Side-chain replacements in a minibinder for a plant glutathione peroxidase

The starting design is a 71-residue helical minibinder that lays its second and third helices against a probable phospholipid hydroperoxide glutathione peroxidase from flowering plants. All structures and binding effects here are computed estimates, which only experiments could confirm.

Target: MASQSKTSVHDFTVKDAKGQDVDLSIYKGKLLLIVNVASQCGLTNSNYTELSQLYDKYKNQGLEILAFPCNQFGAQEPGDNEQIQEFACTRFKAEFPIFDKVDVNGDNAAPLYKHLKSSKGGLFGDSIKWNFSKFLVDKEGNVVERYAPTTSPLSIEKDIKKLLETA

Starting design: SYAEAAERMLRIARRAGVSPRDREILENHLRDVERFERRGNEEQARTAFGLFLGMFVKFVRRAIRRRLRRR

Predicted complex (target, then binder):
């Protein structure tokens, strides 16, 4: 079978909360947990709390968490980037990067999310199903796992530990 | 209604020994189900209830597993 052209997560550029370009190649060698977030969802408190706990525990071992605000599910992320940053930092002491708001589904989905979805589809298709879907990306930029919104961040910890240890 | 069903399931979760943390998650999401129903957002209410149901089953199974290990 002919080899398909591969695209790494590291090949993408995204916008930070101030609208500045961030080339994801800066994350080469890091294990990435990529999460679409919302500030007004019933899952918000538990997810932000647990993401902050994971980040605090593993950031110095090579874990990075990339959070992308998205308003497509129940319109539960209506604020601007500054409001979103203040909410996350003040309420949950989130120290991981929170990027510019994006679409994750539809024609205007961010190129990164089109790549994530095509690399790991869900049970009944590749569309993002709700707030707090998660993708795990290895240190080489390959998408290795996808997690449903109902999967808590702490339940991902064993996969994180395993991938951090094997490098 | 989805909210009424979720309220009953939350009571079952309490009786089954679901942890306070897991019950809080269910409770917060129940408020979303209520909000979507009150606003007439039927599709969103149905999706939110589906997520509630998935979490409910997972948390009750966890609670039962804990109880069986402690015997």
């Amino acid at each position: 079978m002919a080899s398909q052209s591969k695209t790494s997560v590291h090949d993408f550029t995204v916008k930070d909360a101030k609208g500045q370009d961030v080339d994801l190649s800066i994350y080469k060698g890091k294990l990435l947990l990529i999460v679409n977030v919302a500030s007004q969802c019933g899952l918000t408190n538990s997810n932000y709390t647990e993401l902050s706990q994971l980040y605090d525990k593993y950031k110095n071992q090579g874990l990075e968490i990339l959070a992308f605000p998205c308003n497509q599910f129940g319109a539960q992320e209506p604020g601007d980037n500054e409001q979103i940053q203040e909410f996350a930092c003040t309420r949950f002491k989130a120290e991981f990067p929170i990027f510019d708001k994006v679409d994750v589904n539809g024609d205007n989905a961010a190129p990164l999310y089109k790549h994530l979805k095509s690399s790991k589809g869900g049970l009944f298709g590749d569309s993002i199903k709700w707030n707090f879907s998660k993708f795990l990306v290895d240190k080489e930029g390959n998408v290795v796992e996808r997690y449903a919104p109902t999967t808590s961040p702490l339940s991902i910890e064993k996969d994180i530990k395993k991938l951090l240890e094997t490098a | 209604s989805y909210a009424e069903a979720a309220e009953r399931m939350l009571r079952i979760a309490r009786r089954a020994g679901v942890s306070p943390r897991d019950r809080e998650i269910l409770e917060n999401h129940l408020r979303d189900v209520e909000r979507f129903e009150r606003r007439g957002n039927e599709e969103q209410a149905r999706t939110a209830f589906g997520l509630f149901l998935g979490m409910f089953v997972k948390f009750v199974r966890r609670a039962i597993r804990r109880r069986l290990r402690r015997r």

From the binder's second helix, I25 rests on target S46, N28 on target G42, and F36 on target G74 and W130, while D32 hydrogen-bonds to the target's G42 backbone and Q76. From the third helix, T47, L51 and M55 together cover target W130, T150 and L43, and K58 hydrogen-bonds to the T150 backbone. Each mutant is built on, and compared with, the best design so far, called the incumbent.

1. Q: Binder L51 lies against target W130 and T150. What does L51->Y do? A: It is predicted to be severely damaging, and no reliable bound arrangement emerges. Tyrosine's long, rigid side chain probably overfills the space that leucine occupies.

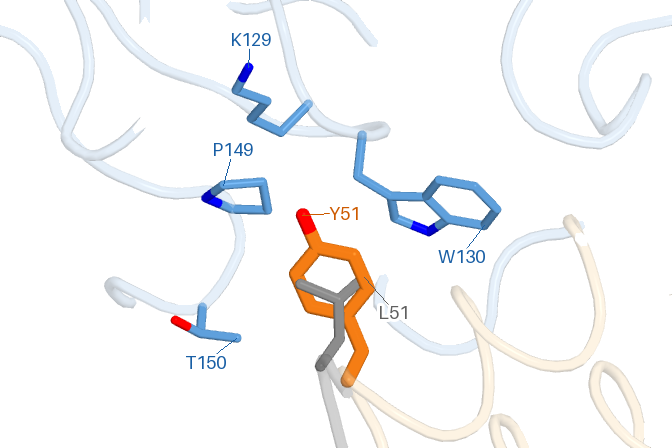
L51->Y near target W130 and T150, with the old side chain gray, the new one orange and target residues blue. Here and below, any dashes link polar atoms that lie close in one sampled model; a bond that most other predictions lack is treated as absent in the text.

2. Q: Binder I25 rests on target S46. How does I25->H fare? A: The mutant is expected to be a much weaker binder, and its placement on the target is uncertain. A flat, polar ring may be a poor substitute for isoleucine's branched hydrocarbon. The starting design remains the incumbent.

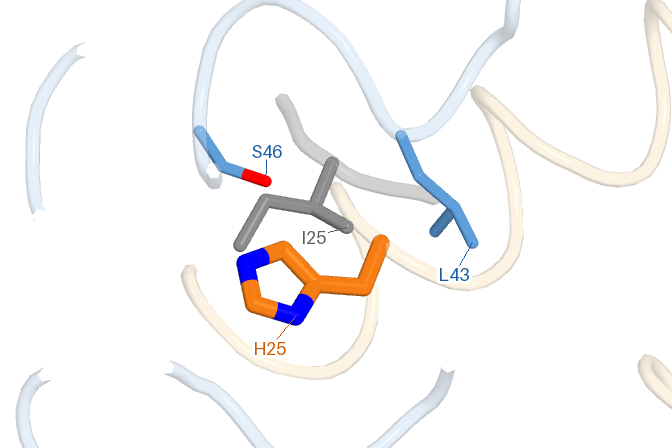
I25->H near target L43 and S46.

3. Q: Binder Q44 grazes target G74 and W130, and binder M55 touches target L43 and T150. What comes of Q44->F/M55->L? A: The pair is predicted to be beneficial and becomes the incumbent. F44 now sits firmly against G74 and W130, while L55 keeps only T150. An aromatic ring plausibly suits the exposed glycine backbone and tryptophan, but neither replacement is tested alone, so the credit cannot be assigned.

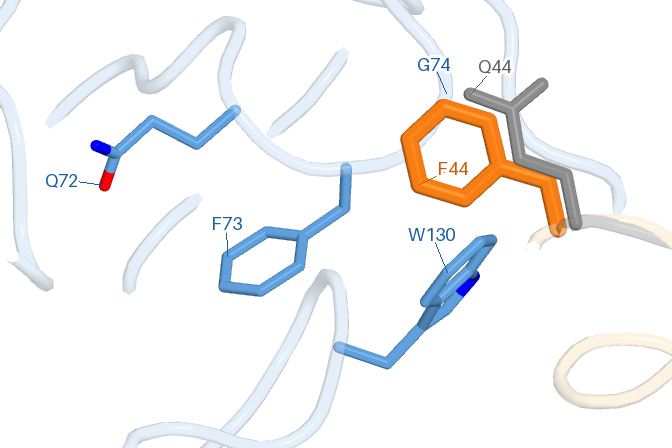
Q44->F near target F73, G74 and W130.

4. Q: In this incumbent, binder F36 spans target G74, Q76 and W130. What is the effect of F36->V? A: A weaker binder is expected. V36 retains only W130, and a new contact between binder A48 and that tryptophan does not compensate. Valine may be too short here, and its branching next to the backbone is unfavorable in a helix.

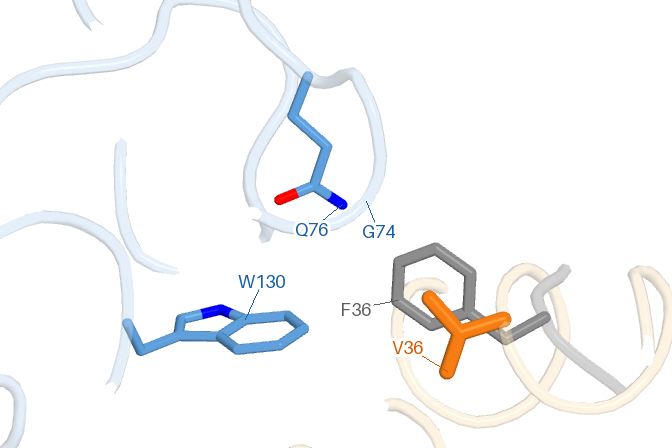
F36->V near target G74, Q76 and W130.

5. Q: Returning to binder I25, which lies on target S46, what does I25->E bring? A: The prediction is strongly deleterious, even though E25 hydrogen-bonds to S46 and binder L55 picks up target L43. One hydrogen bond probably cannot repay the cost of partly burying a charge. Together with the histidine result, this suggests that the position favors nonpolar packing.

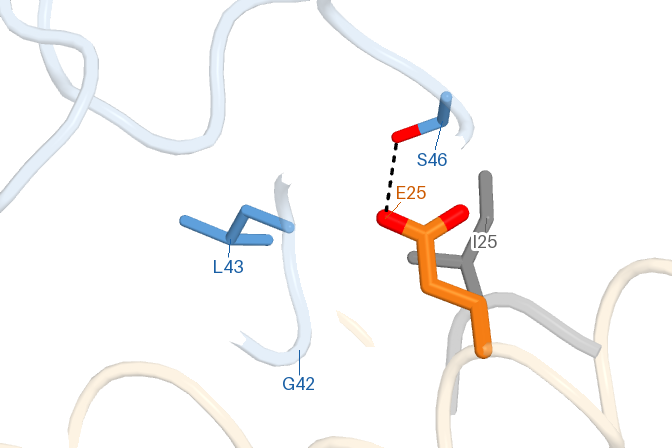
I25->E near target G42, L43 and S46.

6. Q: Binder F36 still covers target G74, Q76 and W130. What happens with F36->L? A: This replacement is predicted to be neutral, and F36 stays. Like valine, leucine holds only W130, and binder A48 again meets that residue, but this time binder F44 also reaches target F73. That extra contact, or leucine's greater length and better fit to a helix, may explain the difference.

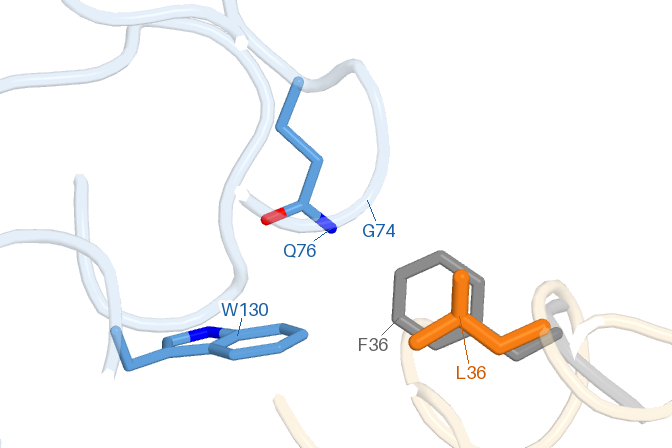
F36->L near target G74, Q76 and W130.

7. Q: Binder L55 sits against target T150. How does L55->V compare? A: It is predicted to be highly damaging, leaving no dependable model of the complex. Methionine and leucine both extend farther than valine and suit helices better, so lost reach or a less stable helix could be responsible.

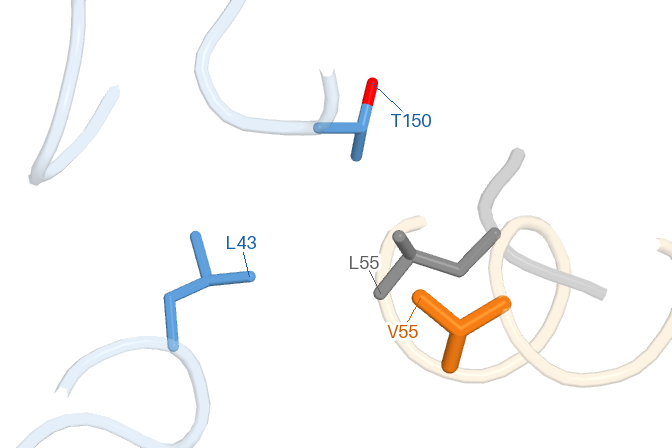
L55->V near target L43 and T150.

8. Q: Binder L51 bridges target W130 and T150. What follows from L51->T? A: The mutant is expected to bind more weakly. T51 only brushes target L43, W130 and T150. Smaller, more polar threonine seems to underfill a site that tyrosine may overfill, which points to a medium-sized hydrophobic residue.

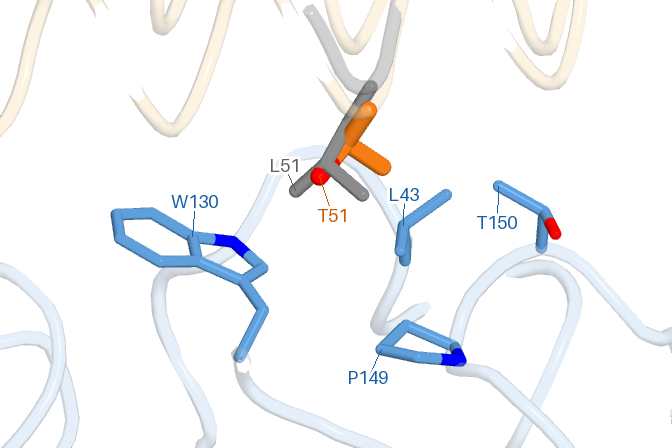
L51->T near target L43, W130 and T150.

9. Q: Binder D32 hydrogen-bonds to the target's G42 backbone and to Q76. What does D32->L do? A: It is predicted to be very deleterious, and the binder has no convincing placement. Leucine resembles aspartate in shape, but its side chain cannot hydrogen-bond, so it likely leaves the target's polar groups covered and without partners.

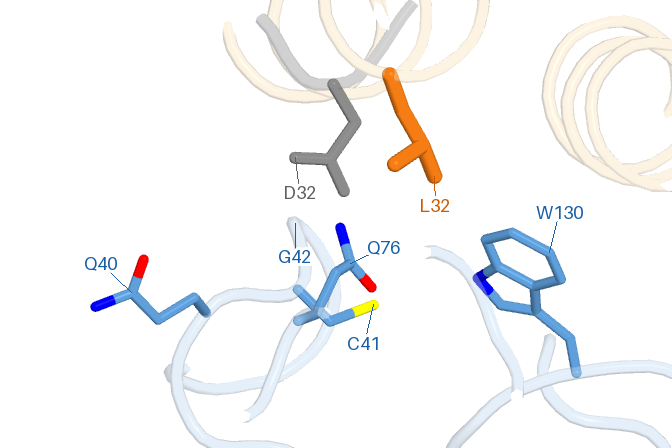
D32->L near target C41, G42 and Q76.

10. Q: Binder G54 has no lasting contact with the target. What is the result of G54->T? A: A stronger binder is expected, and this mutant takes over as the incumbent. T54 settles against target T150. The added side chain probably fills an empty spot, and replacing flexible glycine may also steady the helix.

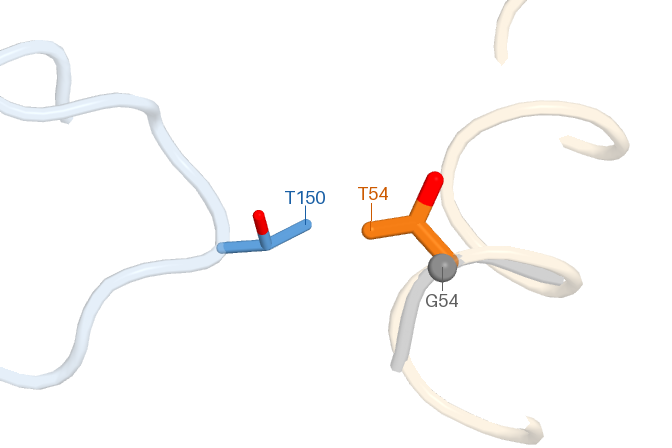
G54->T near target T150.

11. Q: Binder N28 lies over target G42. How does N28->G turn out? A: The replacement is predicted to be deleterious and is dropped. G28 keeps only a faint contact with G42. With glycine on both sides, little is left to fill the gap, and the binder's helix may also loosen.

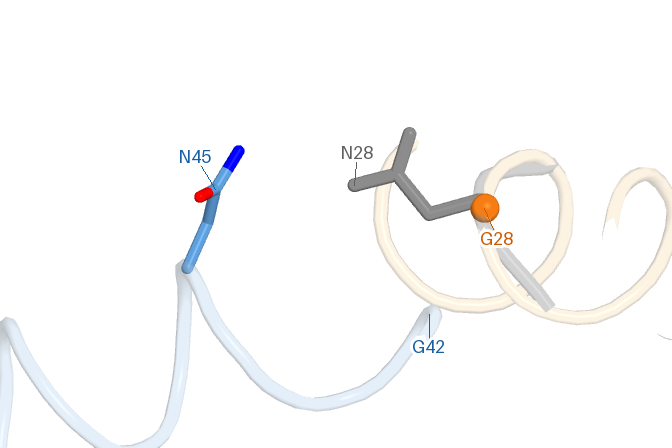
N28->G near target G42 and N45.

12. Q: Binder H29 skims target G42, L43 and W130. What does H29->V change? A: It is predicted to be highly advantageous and joins the incumbent. V29 gives up the glancing touch on W130 but fits closely against G42 and L43. A compact nonpolar group likely matches this backbone and leucine surface better than a larger polar ring.

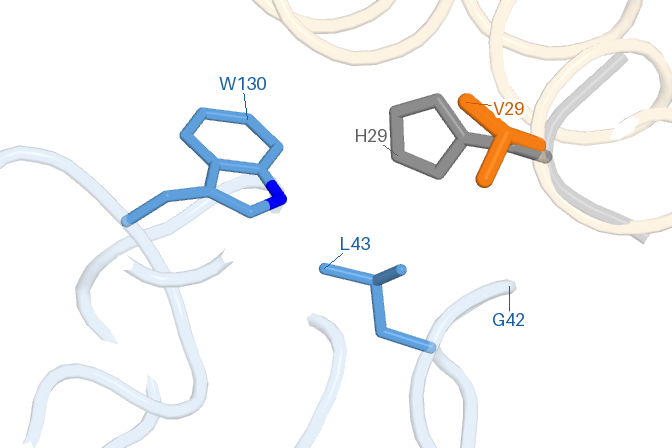
H29->V near target G42, L43 and W130.

13. Q: In the current incumbent, binder R21 forms a salt bridge with target E50. What about R21->K? A: The change is predicted to be tolerated, with no clear gain, so R21 remains. K21 makes no persistent target contact. The salt bridge may contribute little, or lysine's positive charge may preserve some attraction at a distance.

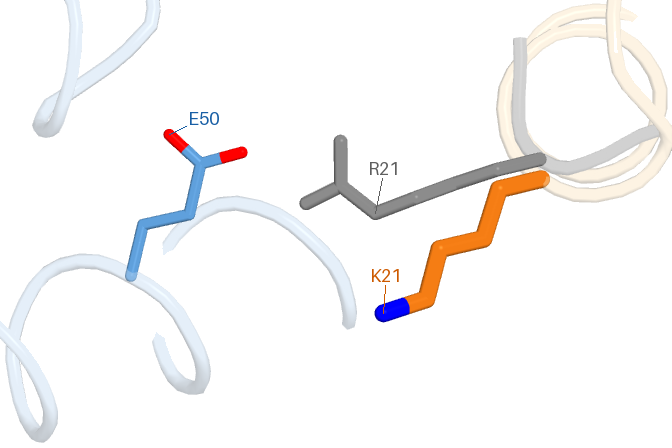
R21->K near target E50.

14. Q: Binder F44 rests on target G74 and W130, while binder R71, at the chain's end, has no steady target contact. What does F44->Y/R71->Q do? A: Predicted binding is essentially unchanged, and the incumbent stands. Y44 keeps both contacts, and Q71 gains none. Both replacements may be harmless, although opposing effects could also cancel.

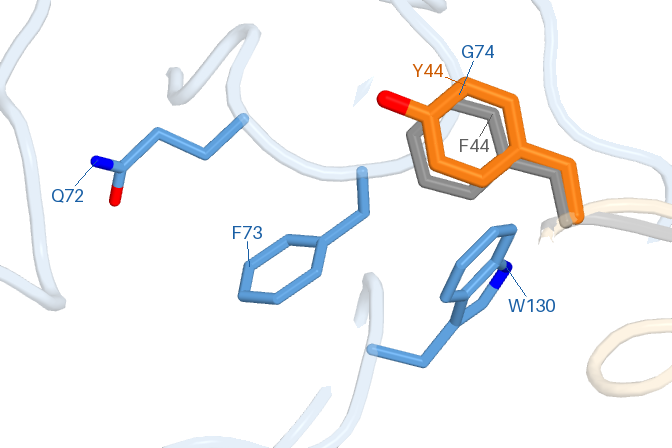
F44->Y near target F73, G74 and W130.

15. Q: With binder F44 on target G74 and W130, what does F44->Y do alone? A: It is predicted to be neutral and is not adopted. Y44 again holds both contacts, suggesting that the ring does the packing and the hydroxyl adds little. By comparison, R71->Q also appears to matter little.

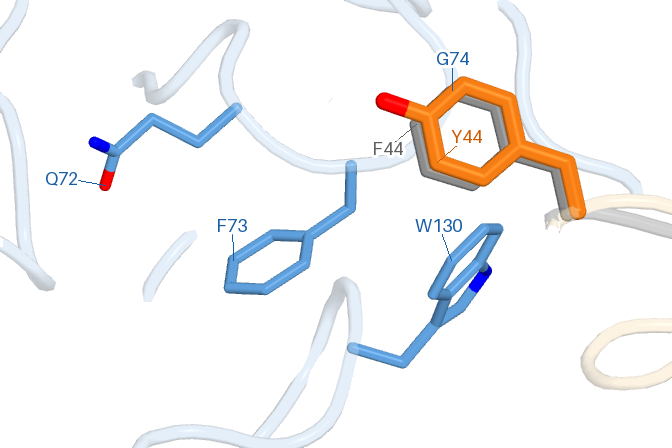
F44->Y alone, near target F73, G74 and W130.

16. Q: Binder V29 nestles against target G42 and L43. What is the effect of V29->P? A: A far weaker binder is expected, so V29 stays. P29 hardly reaches either residue. Proline lacks the backbone hydrogen a helix needs and probably distorts the segment that also carries binder I25, N28 and D32.

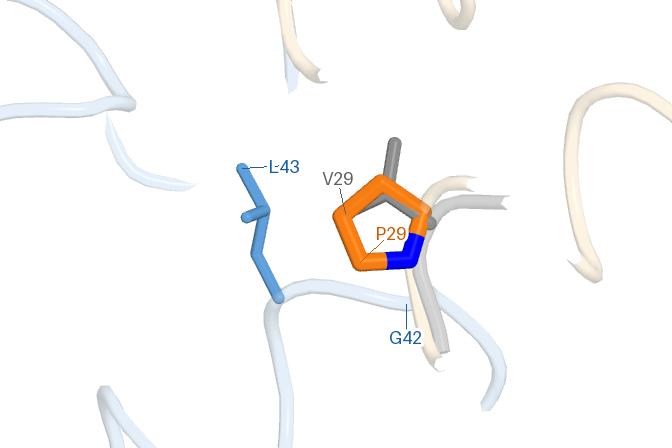
V29->P near target G42 and L43.

The best design overall is mutant 12, which carries H29->V/Q44->F/G54->T/M55->L. It is expected to be a much stronger binder than the starting design, and its interface is modelled with confidence.

Final design: SYAEAAERMLRIARRAGVSPRDREILENVLRDVERFERRGNEEFARTAFGLFLTLFVKFVRRAIRRRLRRR

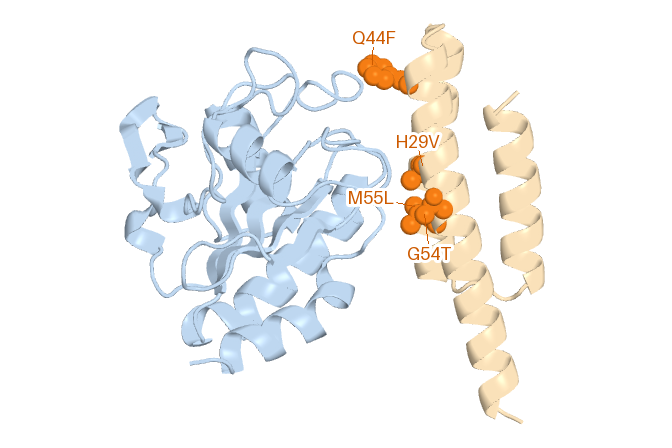
The final complex, with the target pale blue, the binder pale orange and side chains that differ from the start as orange spheres.

For this target, the predictions favor well-fitted, mostly nonpolar packing around a polar anchor. The anchor is binder D32, which hydrogen-bonds to the target's G42 backbone and Q76. Beside it, target G42, L43 and S46 are best served by isoleucine at binder position 25, compact valine at 29 and a side chain such as asparagine at 28.

Around target G74 and W130, the models favor phenylalanine or leucine at binder position 36 and accept either phenylalanine or tyrosine at 44. Toward target T150, they favor leucine at 51, threonine at 54 and leucine over valine at 55. Binder T47 and K58 keep their contacts but are untested, while position 21 accepts arginine or lysine.

The predictions argue against polar or charged residues at binder position 25, a hydrophobic replacement for the anchor, a bulky ring at 51, and shorter side chains such as valine at 36 or 55 and threonine at 51. They also disfavor glycine at 28 and proline at 29, both within the binder's second helix.